# Nanobody mutations against TusB

The target is protein TusB from Enterobacterales: MLHTLRHSPFQCDFSALLRMLGPDDDLLMLEDGVIAALSATESLRALQASGAALFALGDDLVARGLSRYIPVEIRLVDYNGFVALAVKNPQQMVW

The starting binder is a nanobody, numbered sequentially along its chain: QVQLVESGGGLVQVGGSLRLSCVVSGSISNIFGIGWYRQAPGKRREMVADIFSSGYTDYAGSVKGRFTISRDNAKKTSYLQMNNVKPEDTGVYYCRLLSDDIYWGQGTQVTVSS

The predicted pose of the binder on its target:
């Protein structure tokens, strides 16, 4: 399943997201949701513990000046990469 | 199959200059940018510089003003110009694709001698 996180972990039901994430899921962080990917944060540790593949939209990181604070384990995509994730996952959930 | 090959490493004196190259080959569906990372013995691999497909560049604070990242899209090559090198710049330098999967080169050794 593709999960898209568009809100900061402080502005959505992040606990519900964490309960639903598993090793077979893809998580794409975009818009303000890219804040969940910042190094040395509790939100990042929780996402990494889920076993899901973690992606962030690179343009949203650059726009926020956050690109250098993202750990190397987070995959970066552009719009074409977002489309590829959506094609790969027939089911999606928005957060 | 995607390959990244770093070159240009070697011995350089403190205050000297060195230019690293990273050549990307193979079929890649999605490239957002190219980054340079380095690893000193016993330390974690750390970000040095990124260049994004938009042309935007970003640097670690420790190298800003001394290092310059650039690219040549026709040659699928990124360059890292290292000026005024310091002993703490010693390490293995890796290039990385900023893309939908994890791609690293094999690394090139840079040794700064006093």

Nothing here was measured: all structures and binding effects are computational predictions.

1. Is the target predicted to be bound less tightly after p.Asp101Glu in the binder's CDR3? No, about equally tightly. Asp101 forms a salt bridge with target Arg75, whereas the longer glutamate keeps the charge but only grazes that residue. The bridge therefore seems to contribute little. The parent, meaning the best design so far, remains the starting nanobody.

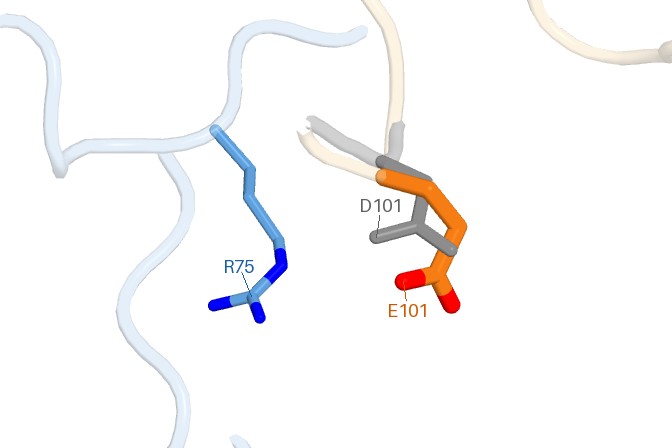
Close-up of p.Asp101Glu and target Arg75, with the old side chain in gray, the new one in orange and the target in blue. Throughout, dashed lines are the polar contacts of just the one model drawn; the text goes by what most predictions agree on, which may be fewer bonds.

2. Does the CDR3 mutant with p.Asp100Leu and p.Ile102Trp retain less predicted affinity than the parent? No, it holds far more. Asp100 makes a backbone-to-backbone hydrogen bond with target Leu76. Leu100 instead bonds through its backbone to target Arg75 and nestles against target Phe55, Val77, Gly81 and Leu85, a nonpolar patch that plausibly suits leucine better than a carboxylate. Trp102 keeps isoleucine's contact with target Arg75 and extends to Glu73. Elsewhere, binder Asn30 reaches target Asn80, binder Phe32 trades target Val62 for Val77 and Asp78, and binder Arg96 loses its packing on target Val72 and its hydrogen bond to Ile74. Both mutations pass into the new parent.

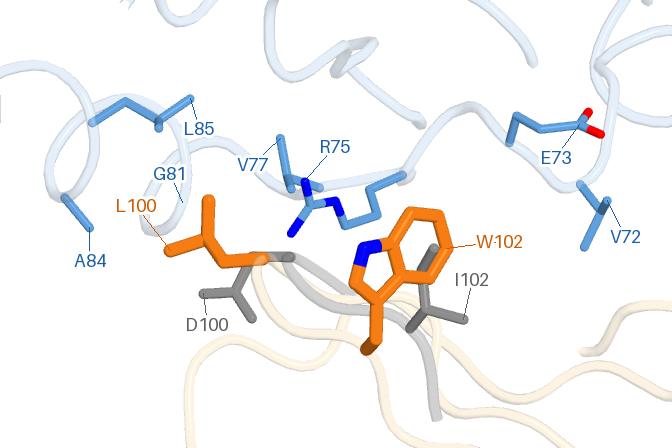
Close-up of p.Asp100Leu and p.Ile102Trp with target Glu73, Arg75, Val77, Gly81 and Leu85.

3. With p.Arg96Ile in CDR3, is modelled binding tightened or loosened? Greatly loosened, by the look of it. Arg96 donates a hydrogen bond to the backbone of Val72 in a target loop, and the mutant cannot be placed reliably on the target. Isoleucine has neither the reach nor a side-chain donor, which may explain the loss. Arg96 stays.

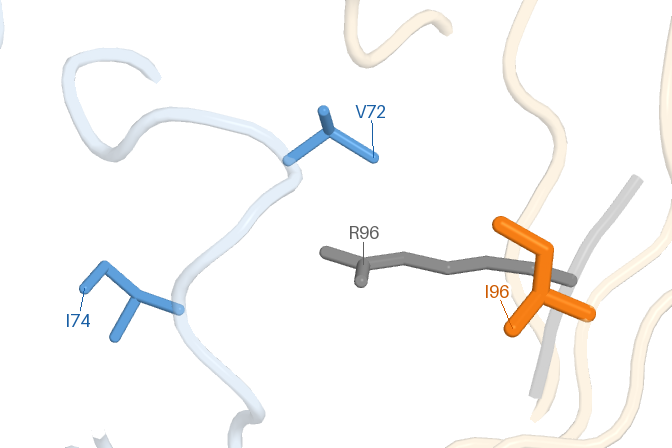
Close-up of p.Arg96Ile with target Val72 and Ile74.

4. Are p.Phe32Asn in CDR1 and p.Arg96Ser in CDR3 expected to disrupt association? Yes, severely, and no dependable complex emerges. The parent's Phe32 lies across target Gly58, Asp59, Leu76, Val77 and Asp78, a surface that a small polar asparagine would cover poorly. Serine is probably too short to replace the bond from Arg96 to target Val72. Either change could be responsible, and neither is kept.

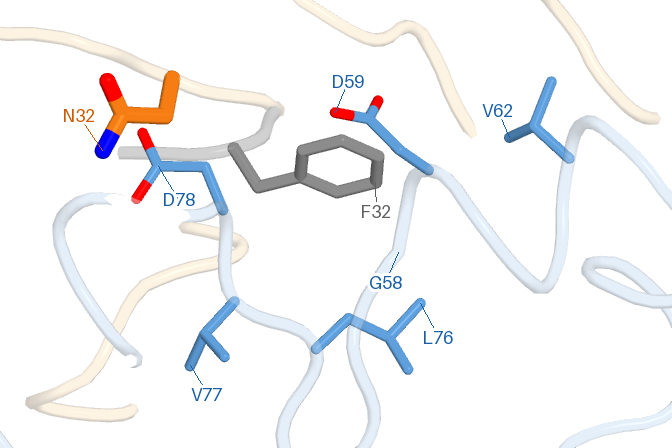
Close-up of p.Phe32Asn, laid onto the parent's pose, with target Gly58, Asp59, Leu76, Val77 and Asp78.

5. Which direction does predicted affinity move with p.Phe52Ile and p.Tyr59Arg in CDR2, plus p.Ser99His in CDR3? Upward. Ile52 still rests on target Val62 but gives up phenylalanine's contact with Ser67. Arg59, like the tyrosine, merely brushes target Arg68, and His99 preserves serine's backbone pairing with target Leu76. Binder Leu100 also loses touch with target Gly81. These contacts do not explain the gain, and no single mutation can be credited. All three are carried forward.

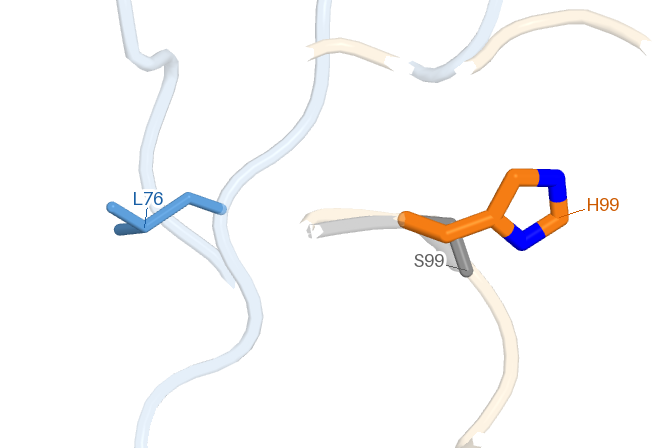
Close-up of p.Ser99His with target Leu76.

6. What is the computed binding consequence of p.Asn30Arg and p.Phe32Tyr in CDR1, with p.Arg96Phe in CDR3? Decline, and a steep one, with no reliable placement on the target. In the parent, Asn30 lies against target Asn80, Phe32 spans target Gly58, Asp59, Val77 and Asp78, and Arg96 bonds to target Val72. Phenylalanine cannot donate that bond, so position 96 is a suspect, although the longer arginine or the tyrosine hydroxyl may also fit poorly. The parent stands.

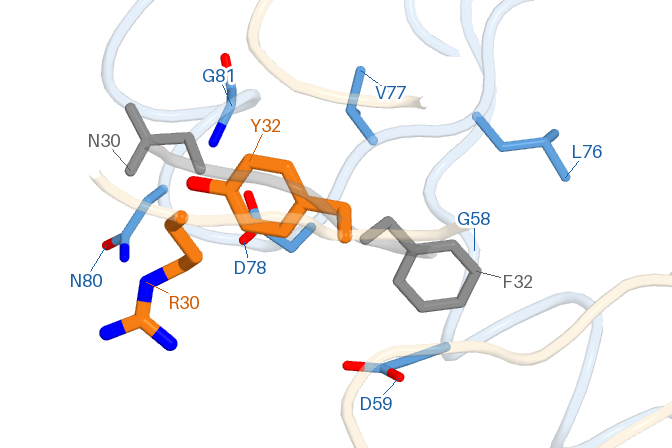
Close-up of p.Phe32Tyr and p.Asn30Arg, laid onto the parent's pose, with target Gly58, Asp59, Val77, Asp78 and Asn80.

7. Is the target predicted to be bound less tightly after p.Asn30Met in CDR1, with p.Ile52Val and p.Asp58Glu in CDR2? Yes, much less tightly, and the binding arrangement becomes uncertain. The parent's Asp58 hydrogen-bonds to target Ser67 and the backbone of Arg68, with which it also forms a salt bridge. Glutamate could be too long for that site, valine offers target Val62 less surface, and methionine replaces the polar amide beside target Asn80. These effects cannot be separated, and all three mutations are dropped.

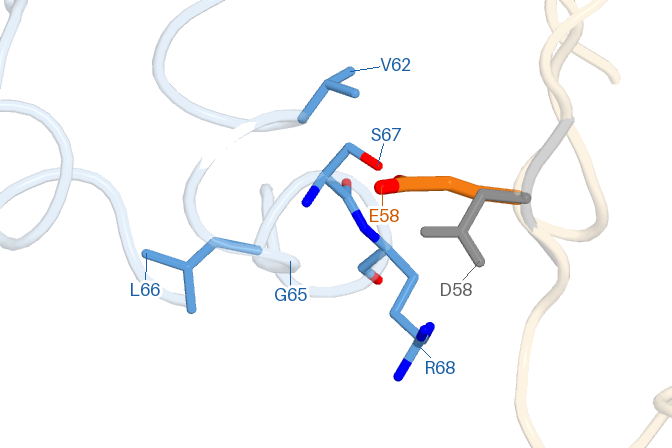
Close-up of p.Asp58Glu, laid onto the parent's pose, with target Val62, Ser67 and Arg68.

8. Does the CDR2 mutant p.Tyr56Arg retain less predicted affinity than the parent? Yes, far less. Both side chains lean on Val62 in a target helix, but a flexible, charged arginine is probably a poorer cover for valine than an aromatic ring. Other contacts shift too: binder Phe32 leaves target Gly58 and Asp59 for Asn80 and Gly81, binder Asn30 loses target Asn80, and binder Ile52 meets target Asp59. Tyr56 is retained.

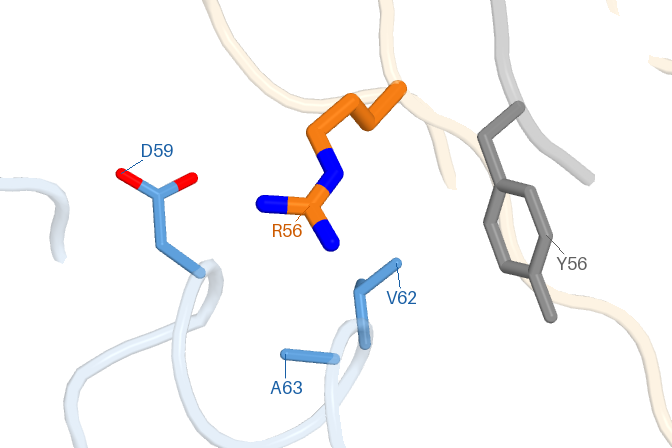
Close-up of p.Tyr56Arg with target Asp59, Val62 and Ala63.

9. With p.Phe32Lys in CDR1, is modelled binding tightened or loosened? Sharply loosened, it appears, with no trustworthy complex. Target Asp59 and Asp78 might seem to invite a positive charge, but Phe32 packs against them along with Gly58 and Val77. This lone mutation suggests that the site needs nonpolar bulk more than an opposite charge. Phe32 stays.

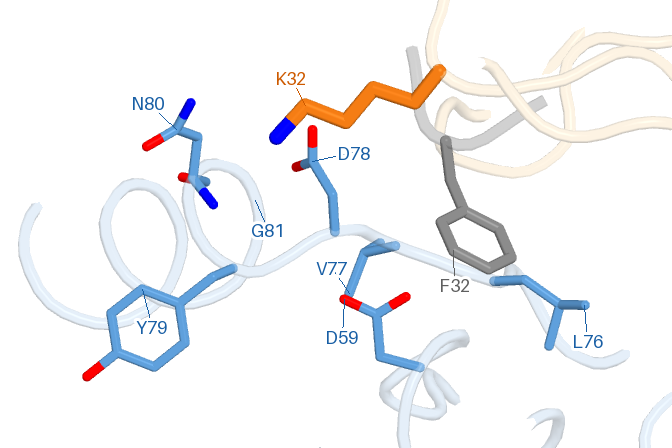
Close-up of p.Phe32Lys, laid onto the parent's pose, with target Asp59, Leu76, Val77 and Asp78.

10. Are p.His99Ser and p.Trp102Leu in CDR3 expected to disrupt association? Yes, strongly. Ser99 keeps the backbone pairing with target Leu76, while Leu102 touches target Arg75 but no longer Glu73. Binder Arg96 regains its hydrogen bond to target Ile74, and binder Asp58 loses its bond to the backbone of target Arg68. The smaller side chain at 102 is the likelier cause, though this pair alone cannot show it. Neither mutation is kept.

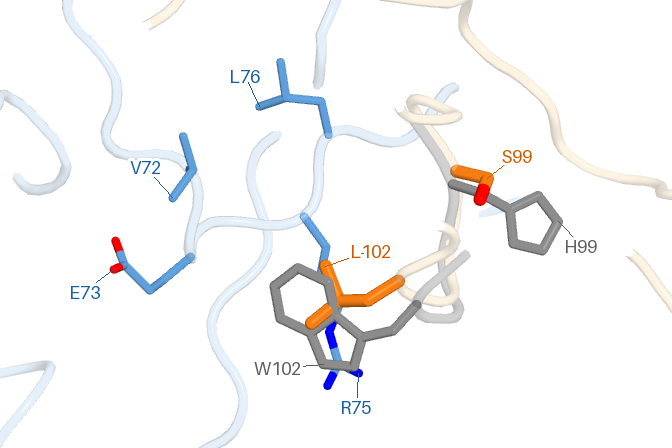
Close-up of p.His99Ser and p.Trp102Leu with target Glu73, Arg75 and Leu76.

11. Which direction does predicted affinity move with p.Leu100Pro in CDR3? Far downward, and the mutant finds no convincing position on the target. Leu100 packs against target Phe55, Val77 and Leu85 while its backbone bonds to target Arg75. Proline has less reach, lacks an amide hydrogen and restricts the backbone, so it may spoil both interactions. Leu100 remains.

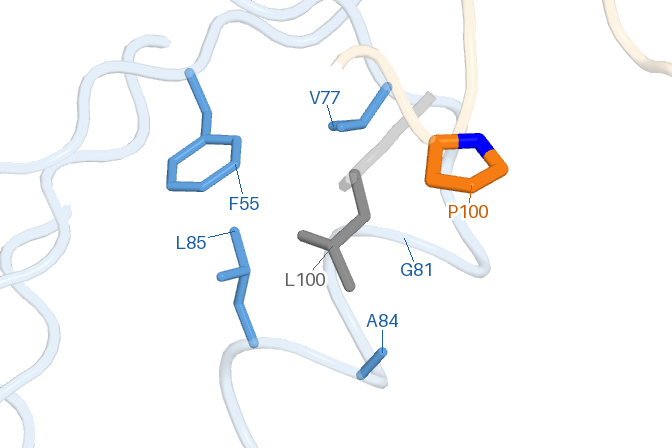
Close-up of p.Leu100Pro, laid onto the parent's pose, with target Phe55, Val77 and Leu85.

12. What is the computed binding consequence of p.Phe32Trp in CDR1, with p.Tyr56Phe and p.Arg59Ile in CDR2? Decline, by a wide margin, and the complex cannot be modelled with confidence. Tryptophan may be too large for the seat of Phe32 between target Gly58 and Val77. However, the ring on target Val62 also loses its hydroxyl, and the residue skimming target Arg68 loses its charge, so the cause is unresolved. The parent is unchanged.

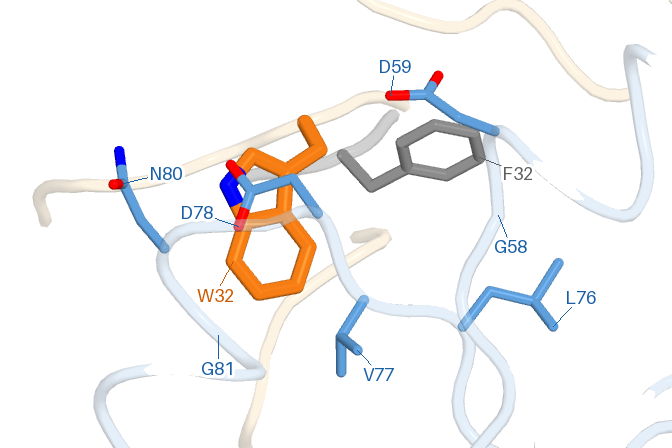
Close-up of p.Phe32Trp, laid onto the parent's pose, with target Gly58, Asp59, Val77 and Asp78.

13. Is the target predicted to be bound less tightly after p.Leu98Phe and p.Asp101Trp in CDR3? Yes, far less tightly, with no dependable arrangement of the two chains. In the parent, Leu98 sits against target Leu76, while Asp101 by now hardly meets target Arg75. Two bulky rings could crowd the loop where it pairs with this target strand, though their separate effects are unknown. Both are discarded.

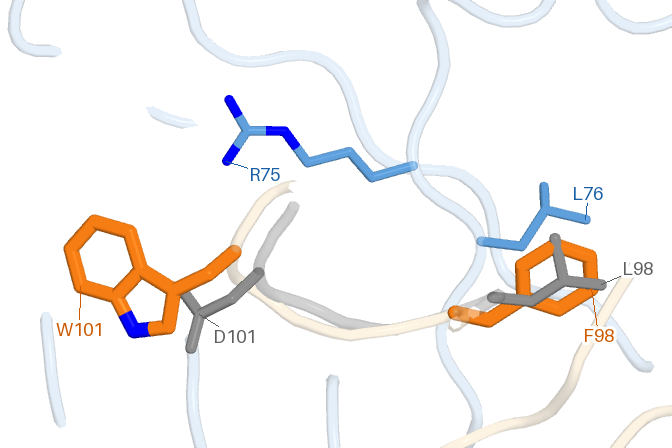
Close-up of p.Leu98Phe and p.Asp101Trp with target Arg75 and Leu76.

14. Does the mutant with p.Trp102Leu alone retain less predicted affinity than the parent? Yes, much less. As in mutant 10, leucine keeps target Arg75 but loses Glu73, and binder Asp58 loses its bond to the backbone of target Arg68. This mutation is thus enough for a large drop without any change at 99. The broad indole probably covers the two long target side chains better than leucine or the original isoleucine can. Trp102 stays.

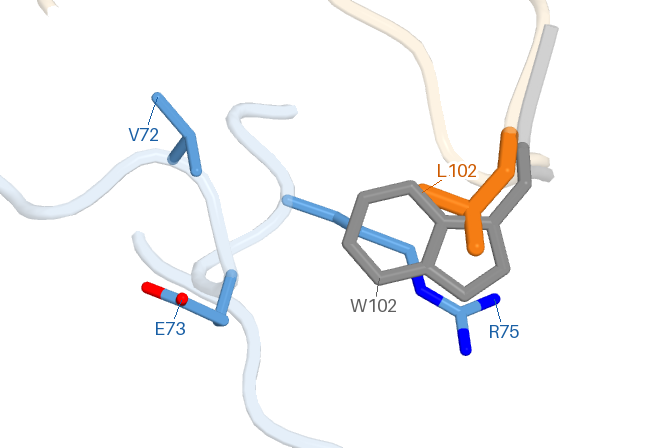
Close-up of p.Trp102Leu with target Val72, Glu73 and Arg75.

15. With p.Ile31Thr in CDR1, plus p.Leu98Ala and p.Asp101Ser in CDR3, is modelled binding tightened or loosened? Heavily loosened, it seems, and the mutant has no reliable placement. The parent's Ile31 and Asp101 only skim target Asp78 and Arg75, respectively. Suspicion therefore falls on alanine, which would remove most of the packing of Leu98 against target Leu76, but that change is not tested alone. None is adopted.

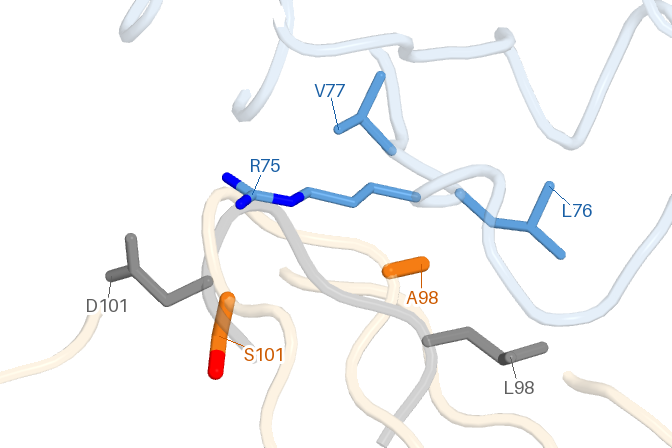
Close-up of p.Asp101Ser and p.Leu98Ala with target Arg75, Leu76 and Val77.

16. Are p.Ile31Gln and p.Phe32Ser in CDR1 expected to disrupt association? Yes, severely, leaving the geometry of the complex in doubt. Ile31 has little contact with target Asp78 to lose, whereas serine would leave much of the target surface under Phe32 uncovered. That fits a need for nonpolar bulk at 32, although glutamine may contribute. The parent stands.

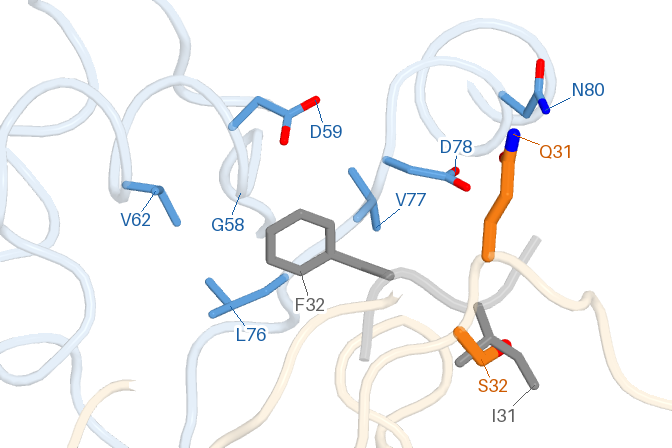
Close-up of p.Phe32Ser and p.Ile31Gln, laid onto the parent's pose, with target Gly58, Asp59, Val77 and Asp78.

17. Which direction does predicted affinity move with p.Asp58Pro in CDR2? Nowhere much; it stays about level. Proline simply packs against target Ser67, giving up the aspartate's hydrogen bonds to Ser67 and Arg68 and the salt bridge. Those polar contacts may barely repay the cost of shedding water. Their loss alone is therefore unlikely to explain mutants 7, 10 or 14. With no gain, Asp58 stays.

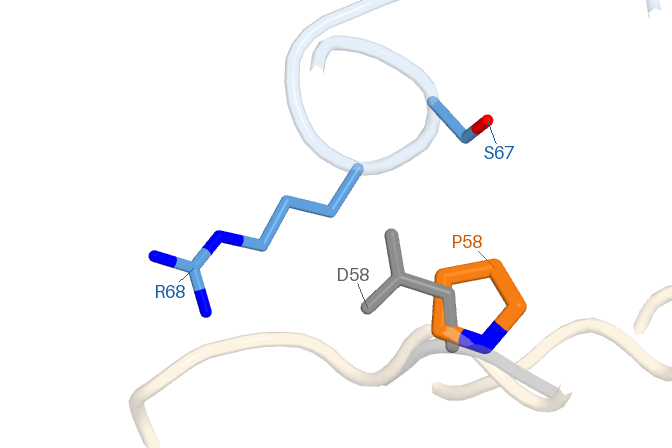
Close-up of p.Asp58Pro with target Ser67 and Arg68.

18. What is the computed binding consequence of p.Asp50His in CDR2? Improvement. Asp50 has no consistent contact with the target, and histidine only lightly touches target Ser67 and Leu76. Such faint contacts explain little, but removing an unpaired negative charge near the interface, or filling space there, may help. This mutant becomes the parent.

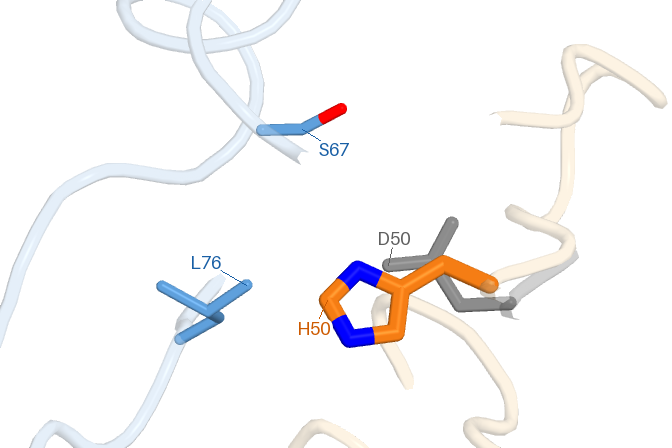
Close-up of p.Asp50His with target Ser67 and Leu76.

19. Is the target predicted to be bound less tightly after p.Phe32Leu in CDR1 and p.Arg59Tyr in CDR2? No, about as tightly. Leu32 keeps phenylalanine's contacts with target Gly58, Leu76, Val77 and Asp78, losing only Asp59, and either residue at 59 just brushes target Arg68. At least in this pairing, a nonpolar side chain at 32 apparently need not be aromatic. The parent is kept.

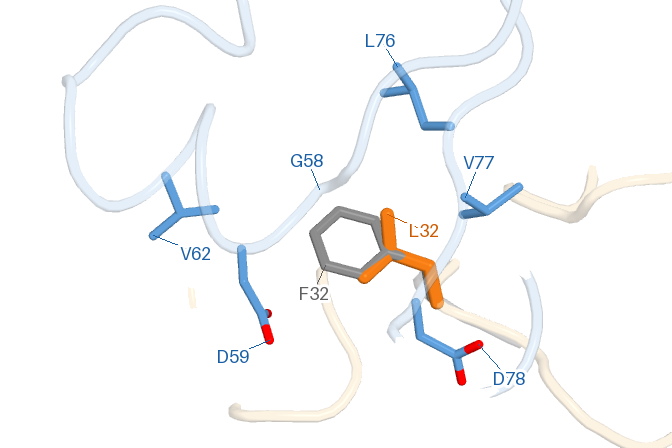
Close-up of p.Phe32Leu with target Gly58, Asp59, Leu76, Val77 and Asp78.

The best design overall is mutant 18, which carries p.Asp50His, p.Phe52Ile, p.Tyr59Arg, p.Ser99His, p.Asp100Leu and p.Ile102Trp. Its modelled interface is confident, and it is predicted to bind far better than the starting nanobody.

Its sequence is: QVQLVESGGGLVQVGGSLRLSCVVSGSISNIFGIGWYRQAPGKRREMVAHIISSGYTDRAGSVKGRFTISRDNAKKTSYLQMNNVKPEDTGVYYCRLLHLDWYWGQGTQVTVSS

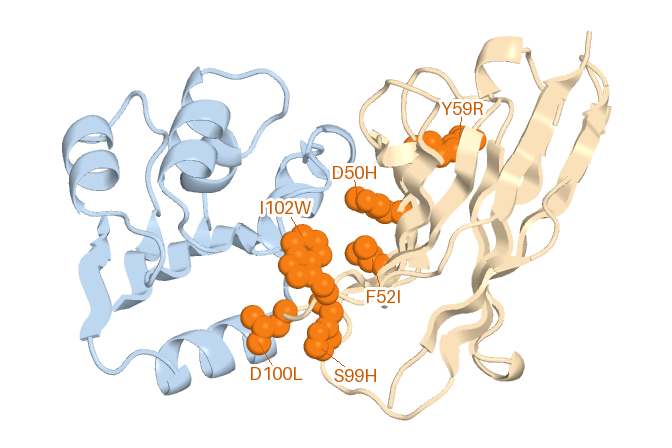
The whole final complex, with the target in pale blue, the binder in pale orange and the side chains that differ from the start as orange spheres.

The predictions favor a binder whose CDR3 lies along the target strand from Arg75 to Val77, making backbone hydrogen bonds from positions 99 and 100. They favor leucine at binder 100 for the patch of target Phe55, Val77 and Leu85, a broad tryptophan at 102 over target Glu73 and Arg75, and a long hydrogen-bond donor, arginine, at 96 for the backbone of target Val72. Binder 32 suits phenylalanine or perhaps leucine, and binder 56 suits tyrosine against target Val62. Leucine at binder 98 is probably worth keeping against target Leu76, and histidine is preferred to aspartate at 50. The framework completes the interface, with Tyr37 and Trp104 on target Val72 and Met47 on target Arg68.

Salt bridges from binder 58 and 101 appear dispensable. The clearest things to avoid are lysine at 32, arginine at 56, isoleucine at 96, proline at 100 and leucine at 102, each of which alone causes a large predicted loss.